Engineer: The target is an ester cyclase from Paludibaculum, possibly just one domain of it: MASNPEILARFIDECWNARNKSIANELLAPDYEHYMPGVEQPTVGPASYQQLVDSFIEGFPDIRFEVEDAFGEGERVCLTWTASGTHKGVFSGLPPTNRSVVIHGVAVARIIDGRIVRIVSMFDNASFTNQLNAPPEKAAESWKATARSAG

The starting minibinder is: MKKLTKEEMKEFLLELAKNKKEEAGLIIEALKFLYKKSPDKEKFRKYAKVLLEYLSEIMEFGEEDLEVFEDIINDEEFIEELEKAQ

A model of the two together, with the target as the first chain:
Amino acid sequence: MASNPEILARFIDECWNARNKSIANELLAPDYEHYMPGVEQPTVGPASYQQLVDSFIEGFPDIRFEVEDAFGEGERVCLTWTASGTHKGVFSGLPPTNRSVVIHGVAVARIIDGRIVRIVSMFDNASFTNQLNAPPEKAAESWKATARSAG
Amino acid sequence: MKKLTKEEMKEFLLELAKNKKEEAGLIIEALKFLYKKSPDKEKFRKYAKVLLEYLSEIMEFGEEDLEVFEDIINDEEFIEELEKAQ
């Protein structure tokens, strides 16, 4: 039986590297919540995560995630990741810069009975902003717009 | 910018626990697990910086602030107080 850290790592790998975003319907609870920086309300449900994946792939068609560590206790899991990609599409209103980025982040999840019921996603926003040569406010606004479009 | 003292960091974390509800609780617990399980402290500091700056929304943390945070996250009496604040 897969452990909770293994479930979260598989979810990330399938969605982002295998381009199998529909795995969200299998691994996320129907009332799954996703919390992201600067957004007052979480996005809800497996479809919202699939829309998030679509938004990032539109902006960064070559995006890939490396799961570095995944560990937890009981229902809680922390997963650290590194994502890389090239900004070749529009990303929440930011025109493509053709710059390559490497972003480090963390996903904190709660998993109950083999289903992910909550994820808080964080990434190194200052590094992301600097690599795209974009104002911090615009990068934060892009994150908020992505979260809203997923809901 | 002015670094946080240990007491200022404790007050900051307590206020976050009260104001950010379940989100702050999950993130603070994740930082506790990250510290305990991380393969090296440089990785812990990188991810702790991301999570703490997310919680603060405007405050940036330097190396000295992260060292103060490391001391606090090992304080089991304070961690219990933080959990009760949520």
């Amino acid at each position: 039986m897969a452990s909770n850290p293994e479930i979260l790592a598989r979810f990330i790998d399938e969605c982002w590297n295998a381009r199998n975003k529909s795995i969200a319907n299998e691994l996320l609870a129907p009332d799954y919540e996703h919390y992201m920086p600067g957004v007052e309300q979480p996005t809800v449900g497996p479809a919202s995560y699939q829309q998030l994946v679509d938004s990032f792939i539109e902006g960064f068609p070559d995006i890939r995630f490396e799961v570095e560590d995944a560990f937890g206790e009981g229902e809680r899991v922390c997963l650290t990741w590194t994502a890389s990609g090239t900004h070749k599409g529009v990303f929440s209103g930011l025109p493509p810069t053709n710059r390559s980025v490497v972003i480090h982040g963390v996903a904190v999840a709660r998993i109950i009975d083999g289903r992910i019921v909550r994820i808080v996603s964080m990434f190194d926003n200052a590094s992301f902003t600097n690599q795209l040569n974009a104002p911090p406010e615009k990068a934060a606004e892009s994150w908020k717009a992505t979260a809203r479009s997923a809901g | 910018m002015k670094k946080l003292t240990k007491e200022e960091m404790k007050e900051f974390l307590l206020e976050l626990a009260k104001n950010k509800k379940e989100e702050a609780g999950l993130i603070i617990e994740a930082l506790k697990f990250l510290y305990k399980k991380s393969p090296d402290k440089e990785k812990f500091r990188k991810y702790a910086k991301v999570l703490l700056e997310y919680l603060s929304e405007i405050m940036e943390f330097g190396e000295e602030d992260l060292e103060v945070f490391e001391d606090i996250i090992n304080d089991e009496e304070f961690i219990e107080e933080l959990e009760k604040a949520q």

Analyst: Every structure and every effect on binding here comes from computer modelling rather than measurement.

Engineer: The first round makes the substitution I27V, in the binder's second helix. What happens?

Analyst: The design ranks better, and V27 is kept. I27 has no lasting contact with the target, whereas the shorter valine rests against the target's M122, so a compact nonpolar side chain may sit better there. The binder's Y47 also gains a hydrogen bond to the target's T82, though binder residues L34 and V50 lose some packing.

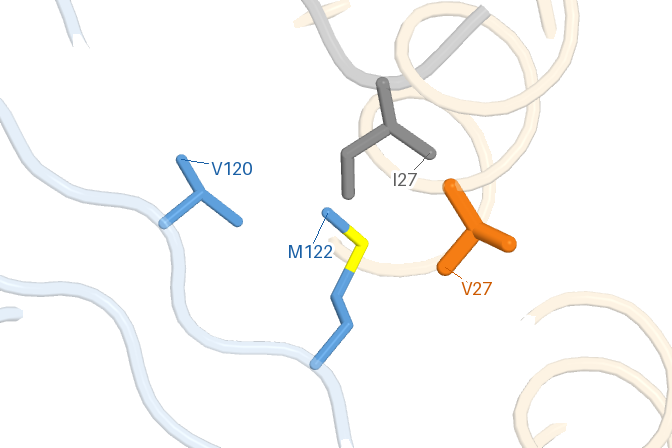
I27V near the target's V120 and M122, with the old side chain gray, the new one orange and target residues blue. In every panel, a dashed line is a polar contact in that particular model; the description keeps to bonds found in a majority of the models.

Engineer: What about Y47I, in the third helix?

Analyst: It ranks far worse than the best design so far. The tyrosine lies across the target's T80, W81, G105 and V106, and hydrogen-bonds to E68, T82 and the W81 backbone. With isoleucine, no reliable complex is predicted. A short, branched side chain probably cannot cover these strands as a flat ring does.

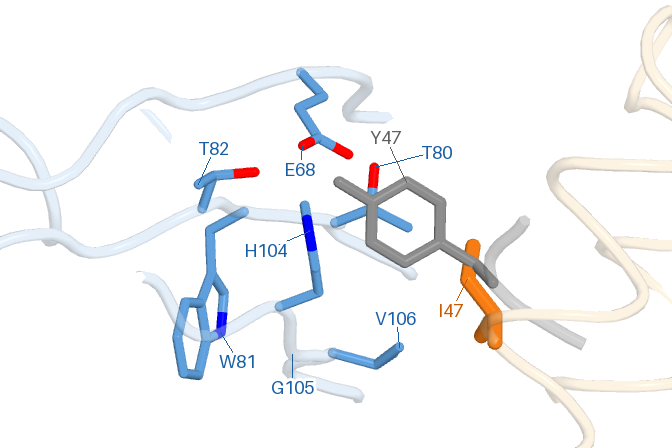
Y47I among the target's E68, T80, W81, T82, G105 and V106.

Engineer: Back on the second helix, how does F33Q do?

Analyst: Computed binding goes down sharply. The phenylalanine covers the target's G72, E73, R76, V77 and C78, while the glutamine version has no dependable placement. The likely reason is that this patch favors nonpolar cover, and a polar amide is costly to take out of water.

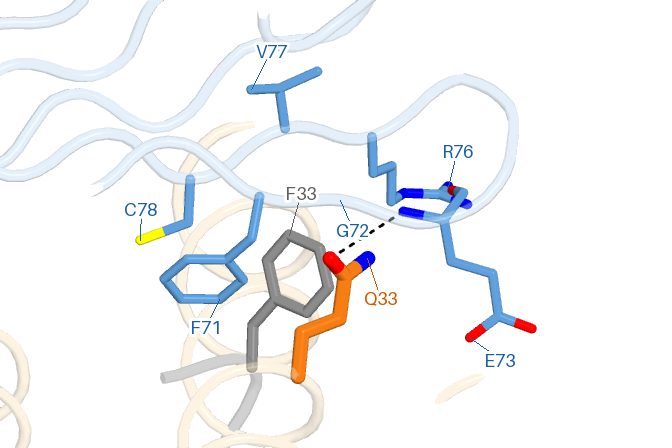
F33Q beside the target's G72, E73, R76, V77 and C78.

Engineer: And L26V/F33M, both on that helix?

Analyst: This pair is predicted to bind more tightly, and both substitutions carry forward. L26 touches the target's V120, and valine reaches V108 as well. Methionine gives up much of the old ring's footprint and settles against the target's F71 and C78, while the binder's L34 regains C78. Both new side chains are nonpolar and plausibly fit these partners more snugly, but their shares of the gain cannot be separated.

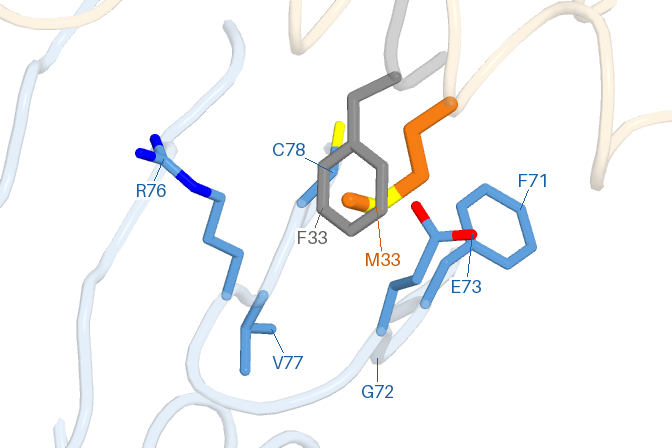
F33M beside the target's F71, R76 and C78.

Engineer: What does A30V/L34F do in the same helix?

Analyst: It ranks far worse. A30 only grazes the target's C78 and V108, and L34 lies against F71 and C78. With both enlarged, the binder finds no convincing position on the target. Crowding around C78 is a reasonable guess, and either substitution could be responsible.

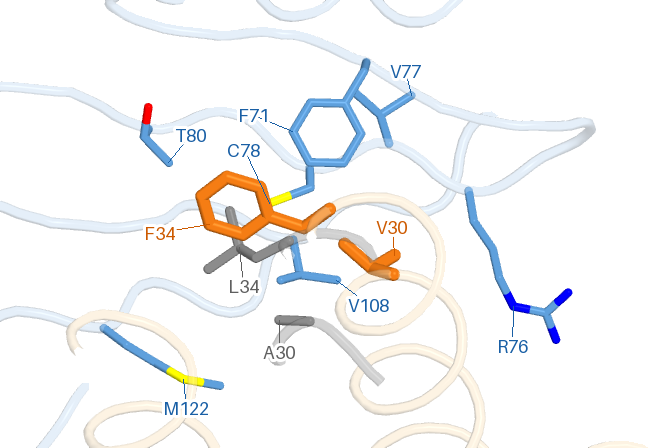
A30V and L34F facing the target's F71, C78 and V108.

Engineer: On the third helix, what comes of L51F/E53Q?

Analyst: Predicted binding is much weaker. F51 meets the target's V106 and M122, just as leucine does. Q53 removes a negative charge near the target's D124, which ought to help, but hardly touches it. Elsewhere, the binder's L34 loses the target's C78, and its K36 loses a salt bridge to E73. The ring may be too bulky, though the pair leaves that unproven.

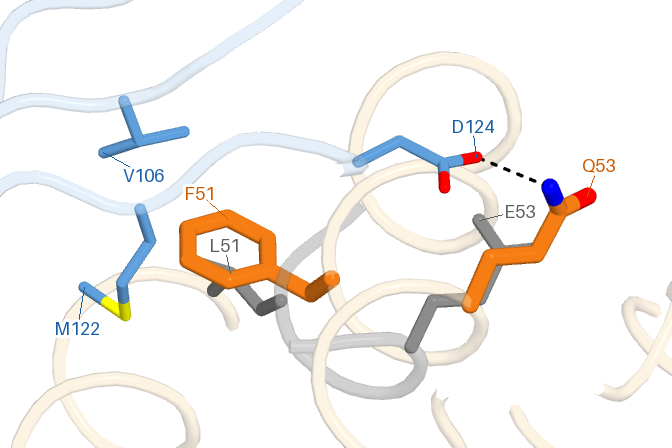
L51F and E53Q near the target's V106, M122 and D124.

Engineer: How about E53I by itself?

Analyst: Computed binding goes up, making this the best design so far. The glutamate puts a negative charge close to the target's acidic D124, and isoleucine packs against that residue instead. Trading repulsion for contact probably explains the gain, which comes even though the binder's M33 lets go of the target's F71.

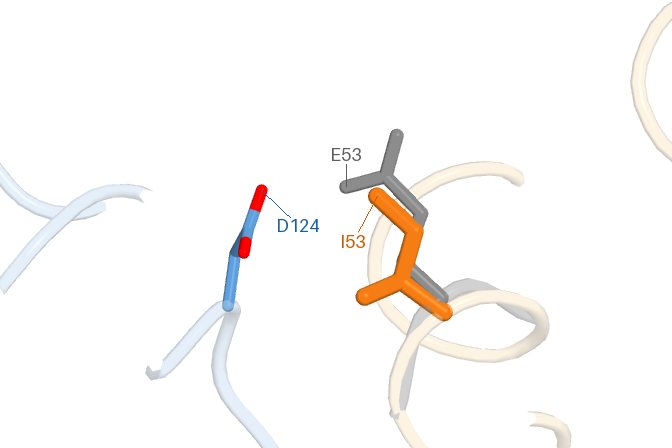
E53I next to the target's D124.

Engineer: And its neighbor, with Y54L?

Analyst: That ranks far worse, so tyrosine stays. Both side chains touch the target's P37 and M122, and the binder's M33 even gains contact with R76, so the contacts do not explain the drop. Perhaps the broad ring fills the space between the target's loop and strand more fully.

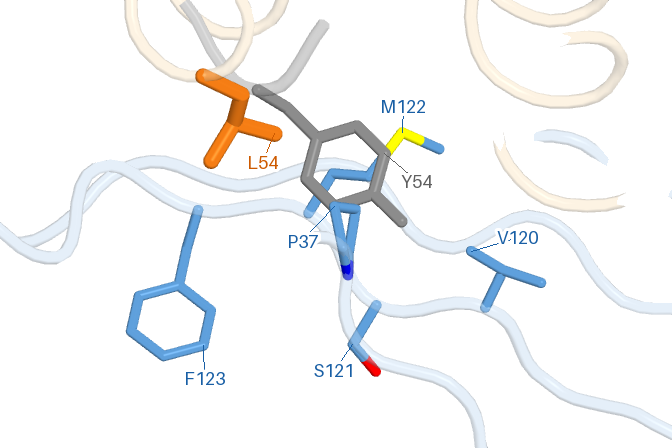
Y54L beside the target's P37, V120 and M122.

Engineer: What is the effect of E22G, in the loop before the second helix?

Analyst: The design ranks better and keeps G22. Neither residue makes a persistent contact with the target, so the interface offers no explanation. Glycine removes a charge and allows more backbone angles, which might ease the turn into the helix.

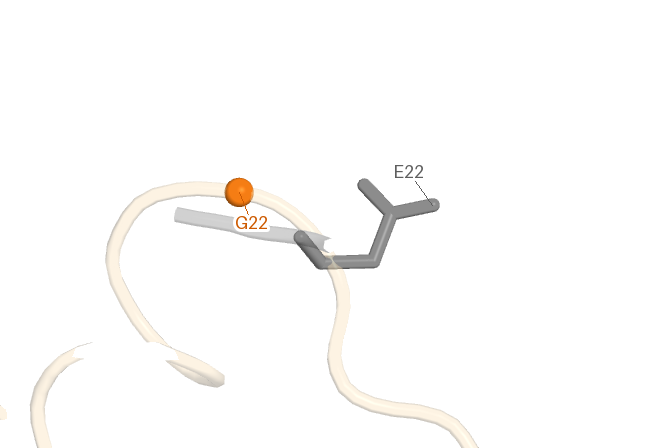
E22G, with no target residue close enough to be drawn.

Engineer: How does L51A/I79F fare, in the third and fifth helices?

Analyst: It is predicted to bind more tightly, and both are retained. L51 presses on the target's V106 and M122, whereas alanine just brushes M122. Other binder residues take up those partners: V27 and A30 now meet M122, and V50 meets V106. Less bulk may let the helices settle closer. Position 79 has no stable target contact before or after, but an indirect contribution remains possible.

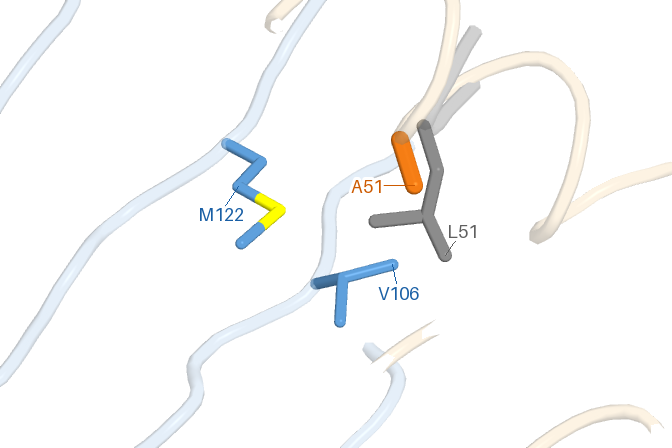
L51A near the target's V106 and M122.

Engineer: What happens with V27I/K46P, in the second and third helices?

Analyst: Computed binding falls steeply. I27 keeps valine's contact with the target's M122. K46 forms a salt bridge with the target's E68 and leans on H104, while proline loses the bridge and scarcely reaches H104. The binder's K43 and Y47 also lose their polar links to the target's D69 and E68, respectively. Proline lacks the backbone hydrogen a helix needs and may distort this stretch, although undoing I27V could also cost something.

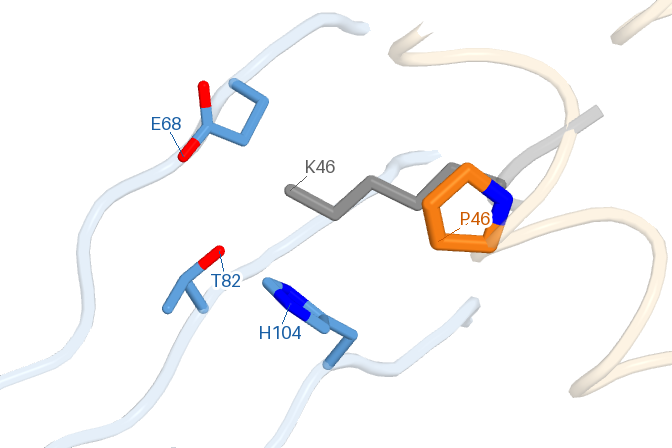
K46P near the target's E68, T82 and H104.

Engineer: What about A30E/M33F, on the second helix?

Analyst: It ranks worse than the best design so far. E30 trades alanine's contact with the target's M122 for salt bridges to R76 and R118 and packing against V108 and V120. F33 touches R76 and V108 as well as C78. However, the binder's E29 loses its own bridge to R76, V26 leaves V108, and V27 leaves M122. The new charge pairs apparently do not make up for the disturbed fit.

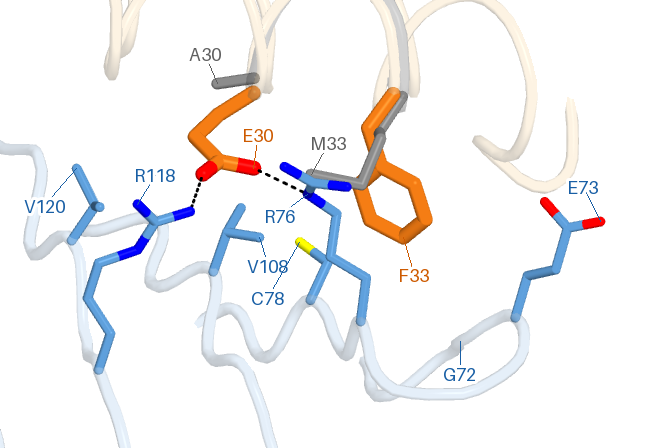
A30E and M33F near the target's R76, C78, V108 and R118, with the old binder laid onto the new pose.

Engineer: And A30W/M33K at those same positions?

Analyst: The ranking is far worse. A30 sits against the target's M122 and M33 against C78, but with the replacements no trustworthy binding arrangement emerges. Tryptophan may overfill alanine's space, and lysine brings a positive charge to a nonpolar patch near the target's R76. Either could be enough.

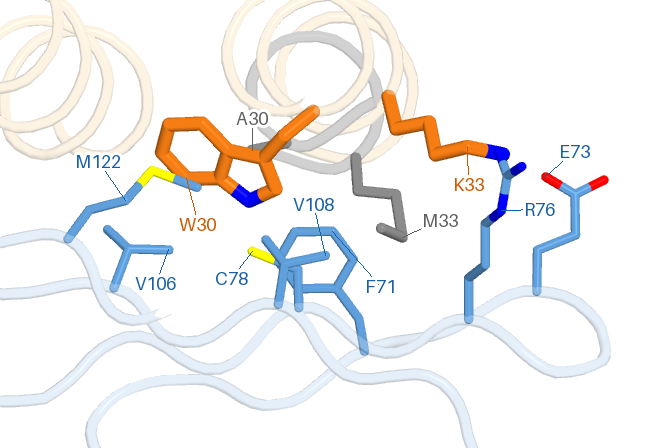
A30W and M33K facing the target's R76, C78, V108 and M122.

Engineer: Staying on that helix, what does E29K/K37V give?

Analyst: The binder is predicted to bind much more weakly, and it shifts on the target. E29 pairs with the target's R76, whereas K29 lands near the similarly positive R118. V37 still touches the target's F71 and E73 and adds R76, but loses lysine's hydrogen bond to the G72 backbone. The binder's V26 and V27 also come away from the target's V108 and M122. Charge reversal is a plausible cause, though it is not tested alone.

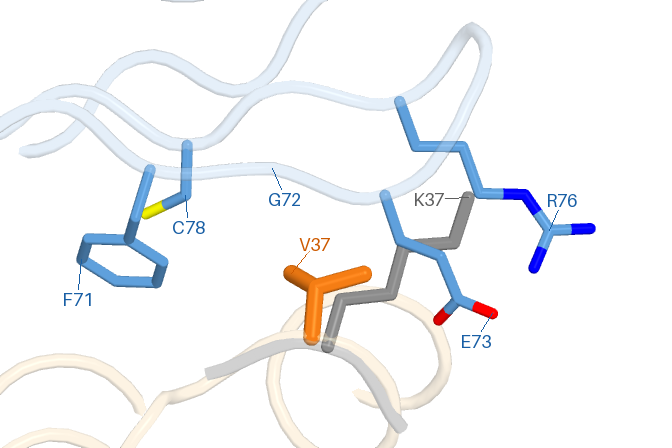
K37V near the target's F71, G72, E73 and R76, with the old binder laid onto the new pose.

Engineer: How does K43Q/I53L do, on the third helix?

Analyst: It ranks about the same and is not carried forward. Q43 gives up lysine's salt bridge to the target's D69 and only skims E68, while L53 rests on D124 as isoleucine does. The binder's E57 moves away from the target's D124 toward P37 and the G38 backbone. The bridge seems dispensable, unless these other changes offset its loss.

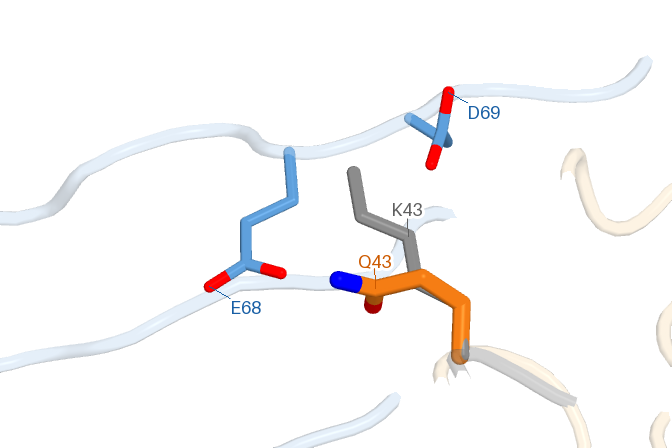
K43Q beside the target's E68 and D69.

Engineer: What about M33I/Y47F, across the second and third helices?

Analyst: Computed binding is essentially unchanged, so the best design so far stands. I33 keeps methionine's contact with the target's C78 and adds F71 and E73. F47 loses tyrosine's hydrogen bonds but still lies over the target's T80, H104, G105 and V106. Both preserve nonpolar cover, though a gain from one could mask a loss from the other.

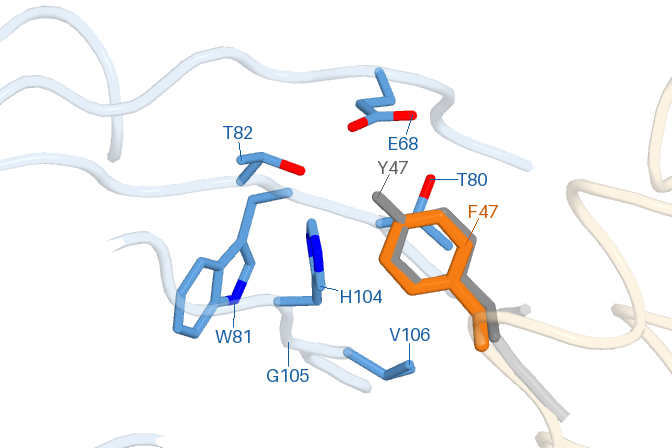
Y47F among the target's E68, T80, H104, G105 and V106.

Engineer: And K46L alone?

Analyst: The ranking holds roughly level, and lysine stays. Leucine keeps the contact with the target's H104, but the salt bridge to E68 disappears, as does the one from the binder's K43 to D69. These bridges therefore seem to add little. That suggests the drop with V27I/K46P owes more to proline or I27 than to the lost charge.

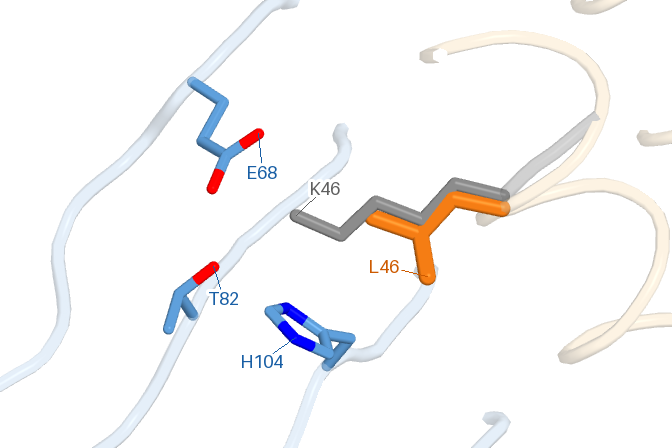
K46L near the target's E68, T82 and H104.

Engineer: What does Y47F do on its own?

Analyst: It makes little difference to predicted binding and is not adopted. Phenylalanine keeps the packing against the target's E68, T80, H104, G105 and V106, without the hydrogen bonds to E68, T82 and the W81 backbone. Set beside Y47I, this points to the aromatic ring as the important feature, with the hydroxyl optional. It also suggests that M33I is close to neutral.

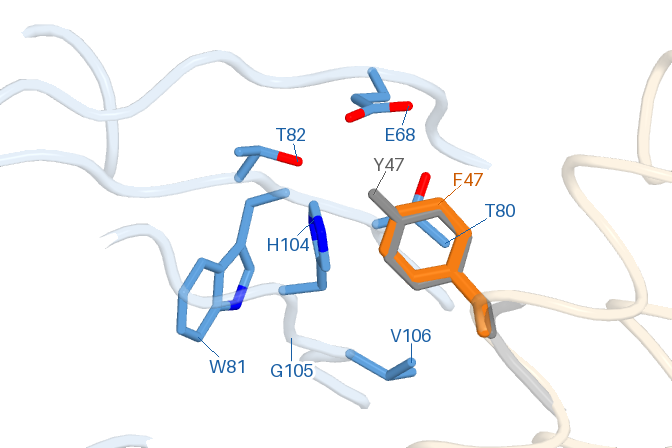
Y47F over the target's E68, T80, T82, H104, G105 and V106.

Engineer: Which design comes out best overall?

Analyst: The one carrying E22G/L26V/I27V/F33M/L51A/E53I/I79F, which ranks far better than the start and has a confidently predicted interface. Its sequence is: MKKLTKEEMKEFLLELAKNKKGEAGVVIEALKMLYKKSPDKEKFRKYAKVALIYLSEIMEFGEEDLEVFEDIINDEEFFEELEKAQ

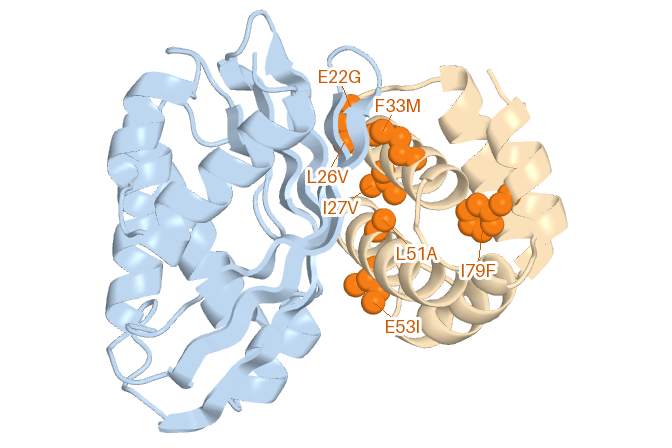
The whole final complex, with the target pale blue, the binder pale orange and side chains that differ from the start as orange spheres.

Engineer: So what does this target want from a binder?

Analyst: The predictions favor two helices lying closely against its strands, with carefully sized nonpolar side chains. On the binder's second helix, that means valines at 26 and 27 and alanine at 30, facing the target's V108, V120 and M122. Methionine or isoleucine at 33 and leucine at 34 cover the target's C78.

On the third helix, they favor an aromatic ring at 47 over the target's T80, G105 and V106, valine at 50, and tyrosine at 54 against P37 and M122. Isoleucine or leucine suits 53, beside the target's D124, and a small residue seems to suit 51. The binder's E29 and K37 are worth keeping, on the evidence of one paired change, while the salt bridges from K43 and K46 look optional.

The predictions argue against a polar side chain at 33, an acid at 53, and swapping the rings for isoleucine at 47 or leucine at 54. Less certainly, because these come with other substitutions, they disfavor extra bulk at 30, 34 or 51, a positive charge at 29, and proline at 46.